# Antibody recognition of a YlxM-like helix-turn-helix protein

A surface that mixes exposed methionines and proline with lysines, carboxylates and amides poses a double problem: a binder must cover the nonpolar groups without depriving the polar ones of partners. The site considered here belongs to a putative helix-turn-helix protein, YlxM / p13 like, from Selenomonas, and the binder is an antibody Fv.

Target sequence: MNQKSKDARSQLKRATRREFERLVYEAMLTPMQEHIIRLHIVKDVSVPIIAMRMALSETTVRNNLAAIYDKVAKI

Starting Fv: VH: EVQLVQSGAEVKKPGASVKVSCKASGYTFTQFSIYWVRQAPGQGLEWIGEIYAGSGNKNFNEKFKSRATLTVDTSTSTAYLELSSLRSEDTAVYYCARNPHFDYWGQGTLVTVSS VL: DIQMTQSPSSLSASVGDRVTITCKASQNIDIYVAWFQQKPGKAPKGLIRSANKLLSGVPSRFSGSGSGTDFTLTISSLQPEDFATYYCQQGLFMPLTFGQGTKVEIK

Predicted structure:
């Protein structure tokens, strides 16, 4: 994960609820991506568990997380 | 003005491939994903997949994954759907749309597959 | 795959009528439903995202509600330009799936 993505993840983790909602909206996340990021960042659910709950491969979850962080970094 | 302009209608024989283009203008192409959806004559909508133009991240309907290729060319702000091993059941209008709000759609590309 | 079942498949209504279209998901999809309008010969147009969030430029007579498995699109006062087919779509589980459509005809 590159530095811009690490910074985006940190920003999401530190965000207030209001700021988190703003970031999610402004990043133009898809519904699937929104659900992934809420589980992972807000609920602290691991990638393997997200994959199981959403019927996705772990690779798909990780690839979508990378896309989410790229979108957030471009706000 | 945001526009998505698709390539023209195609007539193909079974077993061939088709490549539909979707040229975007009026916005920063790499900030959005392109959705691909098709609609057979008189039928509903079927999701094929999507590609995020910013990184090339793709999500596919597994039904199409072995035959569909999604690509982008950021230098021309163009997304492509290529569908191989065509069958008569693939006859449909193919649409691209900007995700996640589906606020802008291409005009559709009719692909007809017949002997 | 998540099956999205719309009711009714078609309806006829008069200008000014309140129209309600329902969509039932085969499993819990939280709020991740979108609604689309499609007129003959044209591409679909987004109306609502996340069950109840109206998209920009969509008239306020359109509204959505629901969560879990049961969702509703309401047109509070049907207008002549609302003659179209309406689709629900779930966006949570791959593959993303659409309802079969509801055709709304003006009497």

All structures and outcomes below are computed predictions, and none has been checked by experiment. Antibody residues are marked HC (heavy chain) or LC (light chain), while unmarked residues belong to the target. Numbering runs sequentially along each chain rather than following an antibody scheme. Each mutant is made from, and compared with, the best design so far, called the parent.

## CDR-H3 and the light chain around Met28 to His35

HC P100W replaces a CDR-H3 proline that rests against Met28 and Leu29 in a target loop. Computed binding is essentially unchanged, and the parent stays. The tryptophan lies against Pro31 instead, apparently trading one nonpolar contact for another.

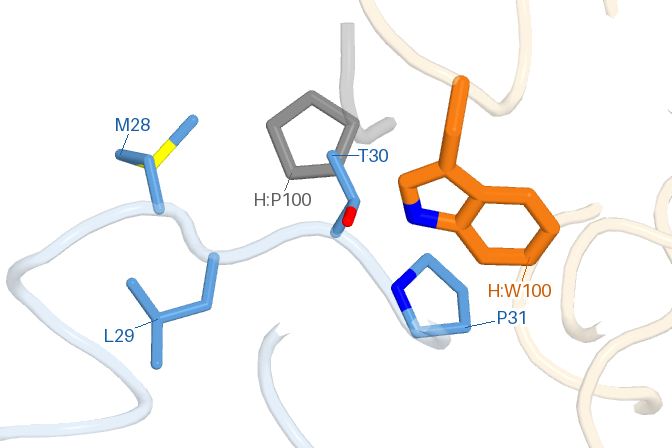
HC P100W near Met28 to Pro31, with the old side chain gray, the new one orange and target residues blue. Only one of the repeated predictions is pictured each time, with dashes for its possible hydrogen bonds; the text goes by what most predictions agree on, which may be fewer bonds.

LC L92F puts an aromatic ring where a CDR-L3 leucine meets His35. Computed binding goes down sharply, and no reliable bound arrangement emerges. The larger, rigid ring may not fit the space that the leucine occupies.

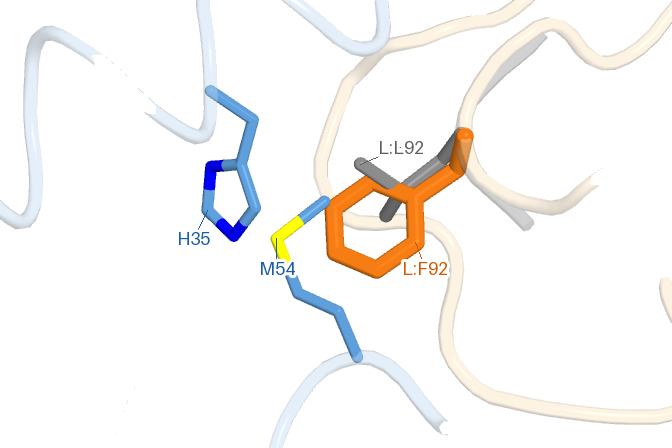
LC L92F with target His35 and Met54.

LC Y32V/G91S changes both a CDR-L1 tyrosine covering Pro31 and His35 and a CDR-L3 glycine whose backbone hydrogen-bonds to that of Met32. The mutant underperforms in silico. It docks differently, with LC Val32 against Arg22 and Tyr25, and LC Ser91 grazing Tyr25. Losing the aromatic cover could explain the shift, but the effects of the two mutations cannot be separated.

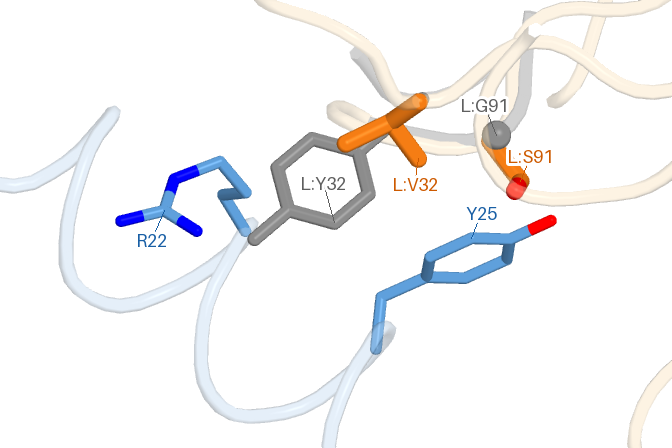
LC Y32V/G91S near Arg22 and Tyr25, with the old binder superposed on the new pose.

HC P100V with LC D30Y alters the proline on Met28 and Leu29 and a CDR-L1 aspartate that just reaches His35. Computed binding holds steady, so neither mutation is kept. The valine retains only Met28, while the tyrosine settles against His35; a small loss and a small gain may cancel.

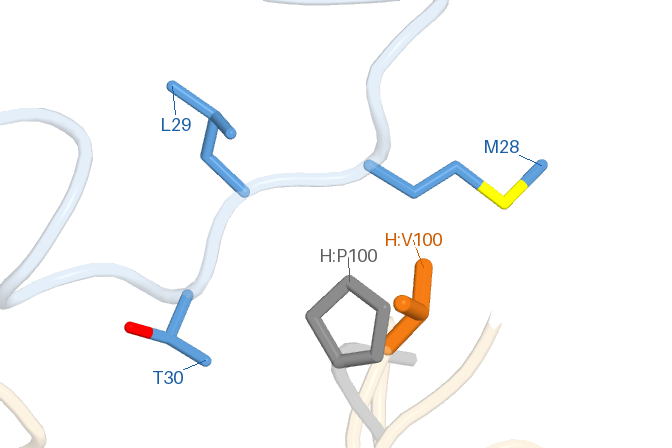
HC P100V beside target Met28, Leu29 and Thr30.

LC G91Q adds a long polar side chain to the glycine bonded to the Met32 backbone. The mutant performs about like the parent in silico and is set aside. The glutamine contacts Pro31, perhaps compensating for the backbone bond, which is absent from this model.

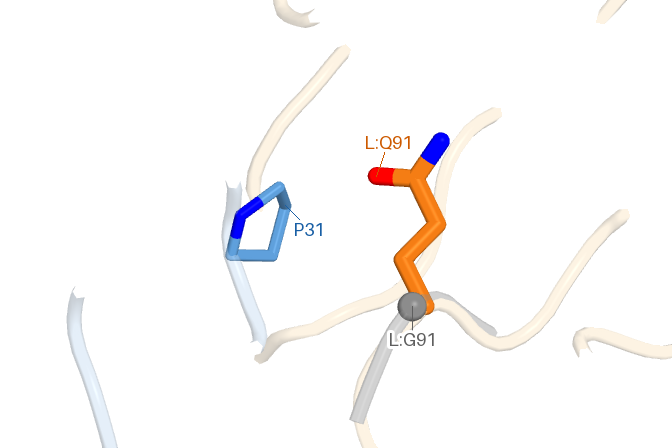
LC G91Q beside target Pro31.

HC G54A/P100I changes a CDR-H2 glycine at the fringe of Asp70 and Lys74, together with the proline on Met28 and Leu29. Computed binding goes down steeply. The alanine remains peripheral, and the isoleucine finds no lasting partner. HC Tyr52 loses its packing against Asp70 and HC Asn59 its hydrogen bond to Asn64, although LC Tyr32 gains contact with Glu34. Either mutation might distort its loop, since glycine and proline both have unusual backbone preferences.

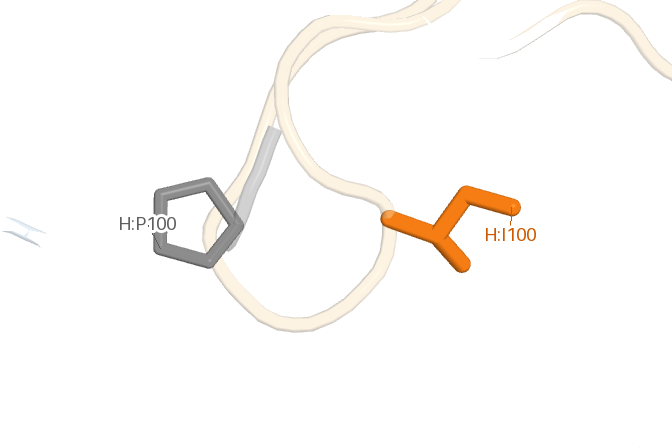
HC P100I, with the old binder superposed on the new pose and no target residue near enough to draw.

## The Asp70 helix and the light-chain face

HC Y52V puts a small branched residue in place of a CDR-H2 tyrosine that lies across Ala67, Asp70 and Lys71 and hydrogen-bonds to Asp70. The mutant underperforms badly in silico, with no dependable docking. Valine presumably lacks the reach to span this helix, and it offers no hydroxyl.

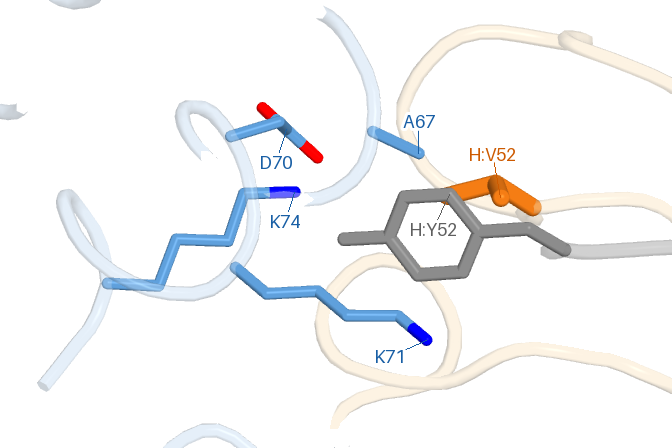
HC Y52V with target Ala67, Asp70, Lys71 and Lys74.

LC M94L exchanges one hydrophobic side chain for another where CDR-L3 meets Met32 and Leu56. Computed binding goes up, and this mutant becomes the parent. Leucine touches the same residues, so the contacts alone do not explain the gain. Its shorter, less flexible side chain may fit more snugly.

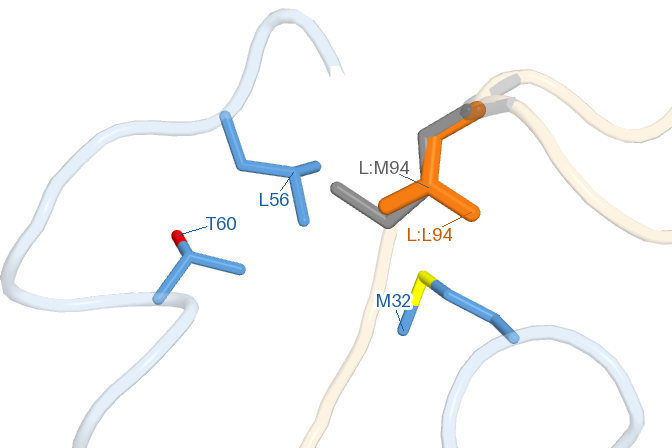
LC M94L with target Met32, Leu56 and Thr60.

LC G91M gives the glycine bonded to the Met32 backbone a flexible nonpolar side chain. Computed binding stays level, and the mutation is not retained. The methionine keeps the bond and adds contact with Pro31, which suggests that extra packing here is worth little.

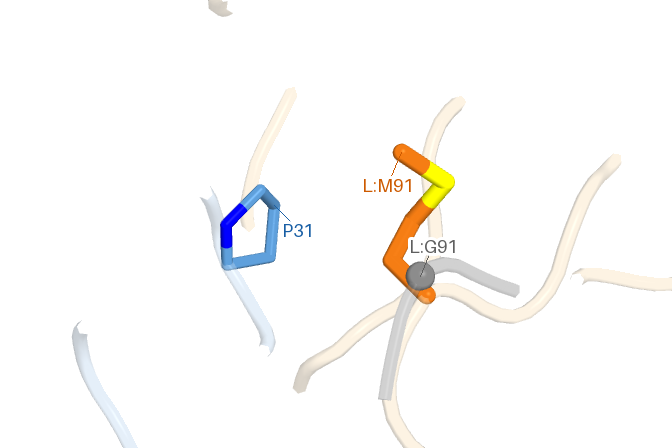
LC G91M beside target Pro31.

LC R49L replaces a framework arginine lying against Tyr25. A large drop in computed binding follows, and the Fv cannot be placed with confidence. The arginine may suit the aromatic ring through its flat, cationic end group, or it may support the neighbouring antibody loops.

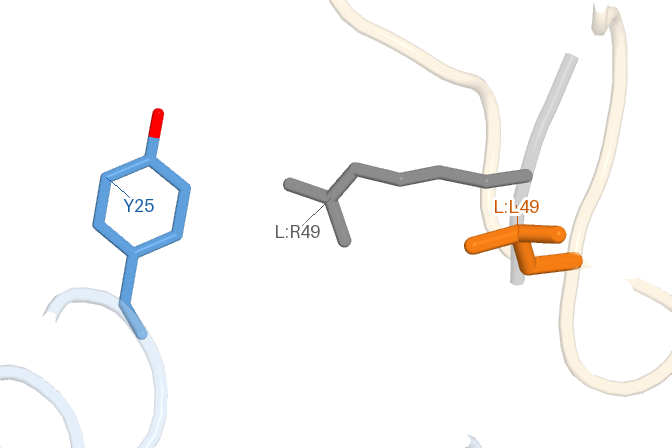
LC R49L with target Tyr25.

HC Y52K offers a positive charge in place of the tyrosine that spans Ala67, Asp70 and Lys71. Computed binding goes far down, and no convincing complex is predicted. Although lysine could in principle pair with Asp70, it lacks the flat ring and would probably be repelled by Lys71 and Lys74.

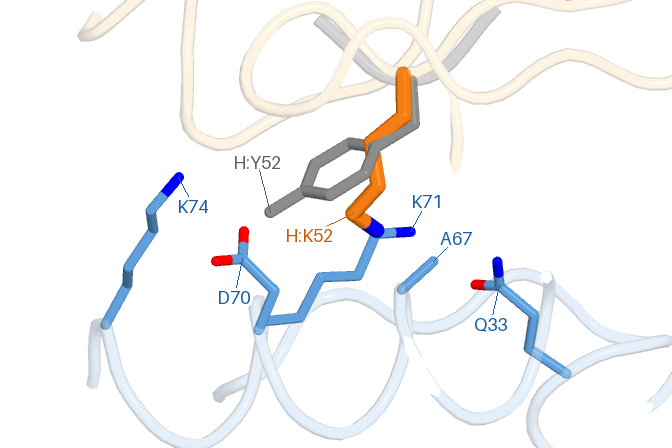
HC Y52K superposed on the earlier design's pose, with Gln33, Ala67, Asp70, Lys71 and Lys74.

HC Y52N/N57L changes the same tyrosine along with an asparagine that hydrogen-bonds to Asn64 and touches Ala67. The pair underperforms by a wide margin in silico. HC Asn52 scarcely reaches Lys71, and HC Leu57 rests on Asn63 and Asn64 with no hydrogen bond. The bonds from HC Asn59 to Asn64 and from LC Gly91 to Met32 also disappear, suggesting a disturbance that spreads across both chains.

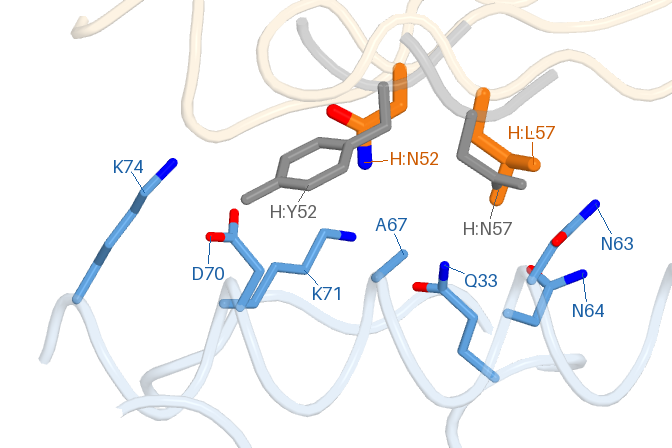
HC Y52N/N57L with target residues including Asn63, Asn64, Ala67, Asp70 and Lys71.

## CDR-H1, CDR-H2 and the CDR-L3 contact with Pro31

HC Q31R with LC G91Q changes a CDR-H1 glutamine loosely adjacent to Met28, Lys71 and Lys74, plus the glycine bonded to Met32. The mutant outperforms the parent in silico, and both mutations are carried forward. HC Arg31 hydrogen-bonds to the Glu26 backbone, while LC Gln91 contacts Pro31 and keeps the Met32 bond. HC Asn99 gains contact with Thr30 as HC His101 leaves Met28. The earlier neutrality of LC G91Q points toward the arginine as the source of the gain, but that comparison involves a different parent, and the two may cooperate.

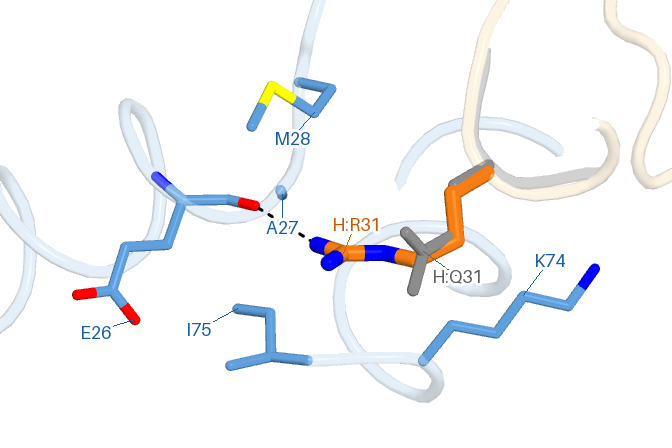
HC Q31R with target Glu26, Ala27, Met28, Lys74 and Ile75.

HC S55P introduces proline at a CDR-H2 serine that only brushes Ala67. Computed binding goes down. The proline sits loosely by Asp70 and Lys74, HC Arg31 gains contact with Lys74, and HC Asn57 bonds to the Asn63 backbone. However, the parent's hydrogen bond from the HC Gly54 backbone to Lys74 is lost, possibly because proline reshapes the turn.

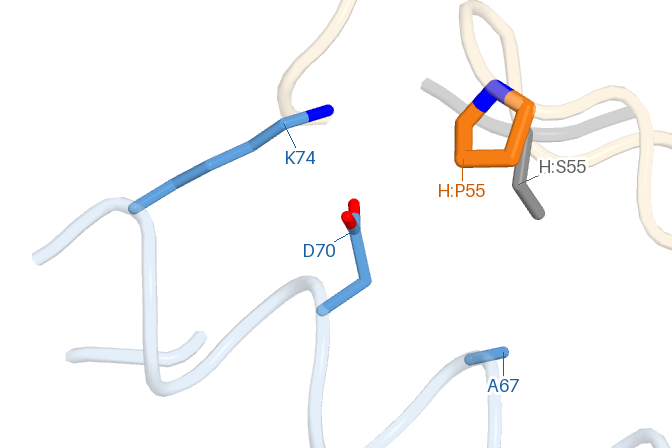
HC S55P with target Ala67, Asp70 and Lys74.

HC S33D places a carboxylate at a CDR-H1 serine in marginal contact with Thr30 and Lys71. Computed binding goes up, making this mutant the parent. The aspartate fits against Thr30 and forms a salt bridge with Lys71. Its added reach and complementary charge probably account for the gain.

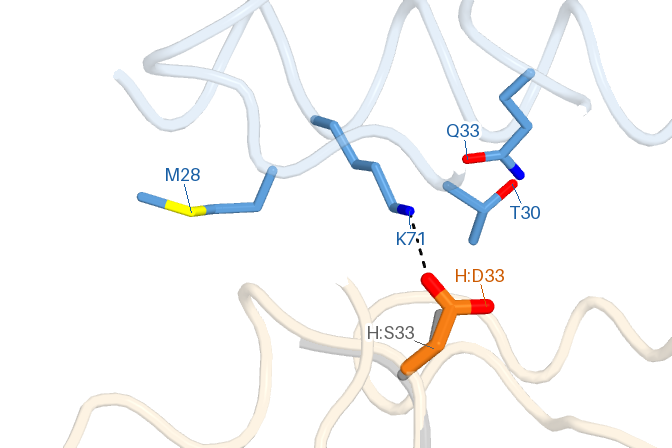
HC S33D with target Met28, Thr30, Gln33 and Lys71.

HC Y52E/G54R introduces opposite charges into CDR-H2. In the parent, the tyrosine covers Ala67, Asp70 and Lys71 and hydrogen-bonds to Asp70 and Lys74, while the glycine backbone bonds to Lys74. The mutant underperforms severely in silico. HC Glu52 bonds to Gln33, and HC Arg54 forms a salt bridge with Asp70 but lies against the like-charged Lys74. Contacts of HC Asp33 with Thr30, HC Asn57 with Ala67 and HC Asn59 with Asn64 are lost. The new ion pair apparently cannot offset these combined costs.

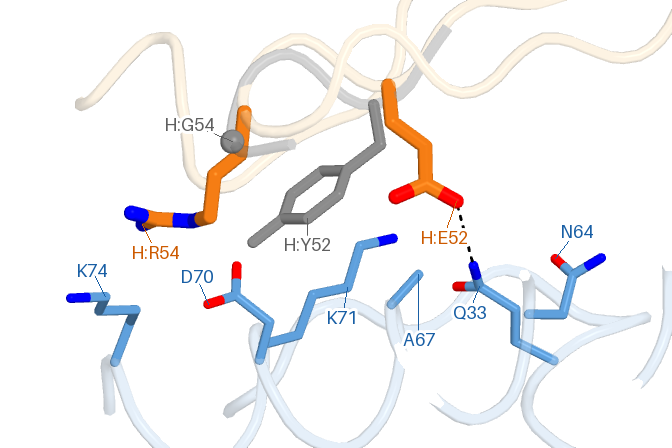
HC Y52E/G54R with target Gln33, Asn64, Ala67, Asp70, Lys71 and Lys74.

HC F32Y with LC Q91L adds a hydroxyl to the ring on Met28 and replaces the glutamine that touches Pro31 and bonds through its backbone to Met32. Computed binding shows no clear change, and the parent stands. Both new residues reproduce the old contacts, which seem not to depend on side-chain polarity.

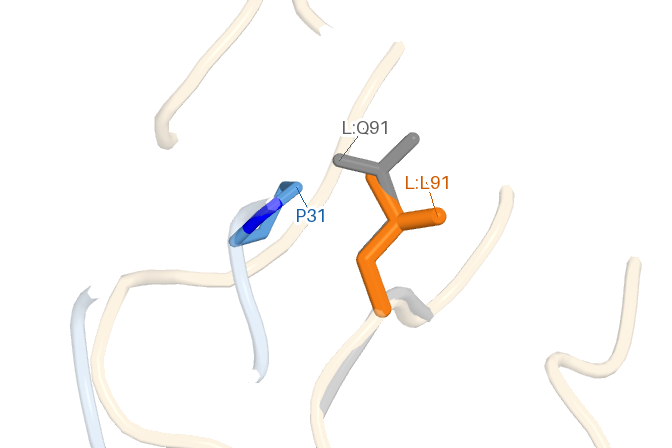
LC Q91L beside target Pro31.

## The assembled interface

The best design overall carries HC Q31R/S33D and LC G91Q/M94L. It far outperforms the starting Fv in silico, and its interface is predicted with confidence.

Final Fv: VH: EVQLVQSGAEVKKPGASVKVSCKASGYTFTRFDIYWVRQAPGQGLEWIGEIYAGSGNKNFNEKFKSRATLTVDTSTSTAYLELSSLRSEDTAVYYCARNPHFDYWGQGTLVTVSS VL: DIQMTQSPSSLSASVGDRVTITCKASQNIDIYVAWFQQKPGKAPKGLIRSANKLLSGVPSRFSGSGSGTDFTLTISSLQPEDFATYYCQQQLFLPLTFGQGTKVEIK

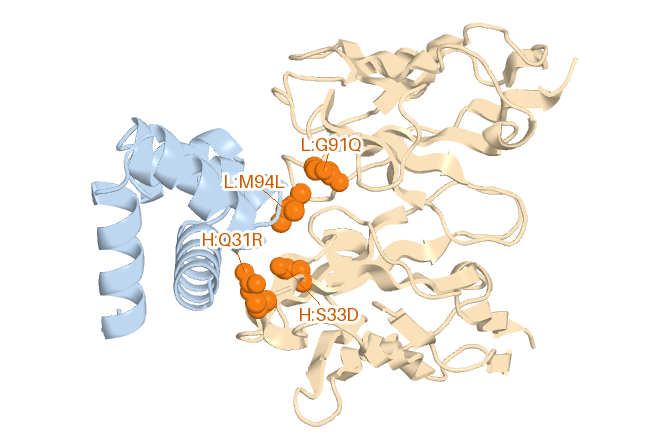
The final complex, with the target pale blue, the binder pale orange and side chains that differ from the start as orange spheres.

On the Asp70 helix, the predictions favor a tyrosine at HC 52, whose ring covers Ala67, Asp70 and Lys71 and which hydrogen-bonds to Asp70 and Lys74. Every mutant lacking it has much weaker computed binding. Around it, they favor the existing HC Gly54 and HC Ser55 turn, with HC Asn57 and HC Asn59 as polar partners for Asn64. In CDR-H1, the preferred pattern is a carboxylate at HC 33 facing Lys71, an aromatic ring at HC 32 on Met28, and probably a long hydrogen-bond donor at HC 31 reaching the Glu26 backbone.

On the light-chain side, the models prefer leucine at LC 94 against Met32 and Leu56, and leucine at LC 92 against His35. They also support keeping LC Tyr32 over Pro31 and His35, and keeping LC Arg49, even though its Tyr25 contact is not evident in the final complex. LC 91 accepts glycine, glutamine, methionine or leucine, usually with its backbone bond to Met32 intact. HC 100 tolerates tryptophan or valine in the mutants examined, though isoleucine there remains suspect.

The predictions argue against a bulky ring at LC 92, proline at HC 55, and charges introduced into CDR-H2 at the expense of its tyrosine. Added charge appears most useful where it turns a marginal contact into a specific one and leaves the main packing in place.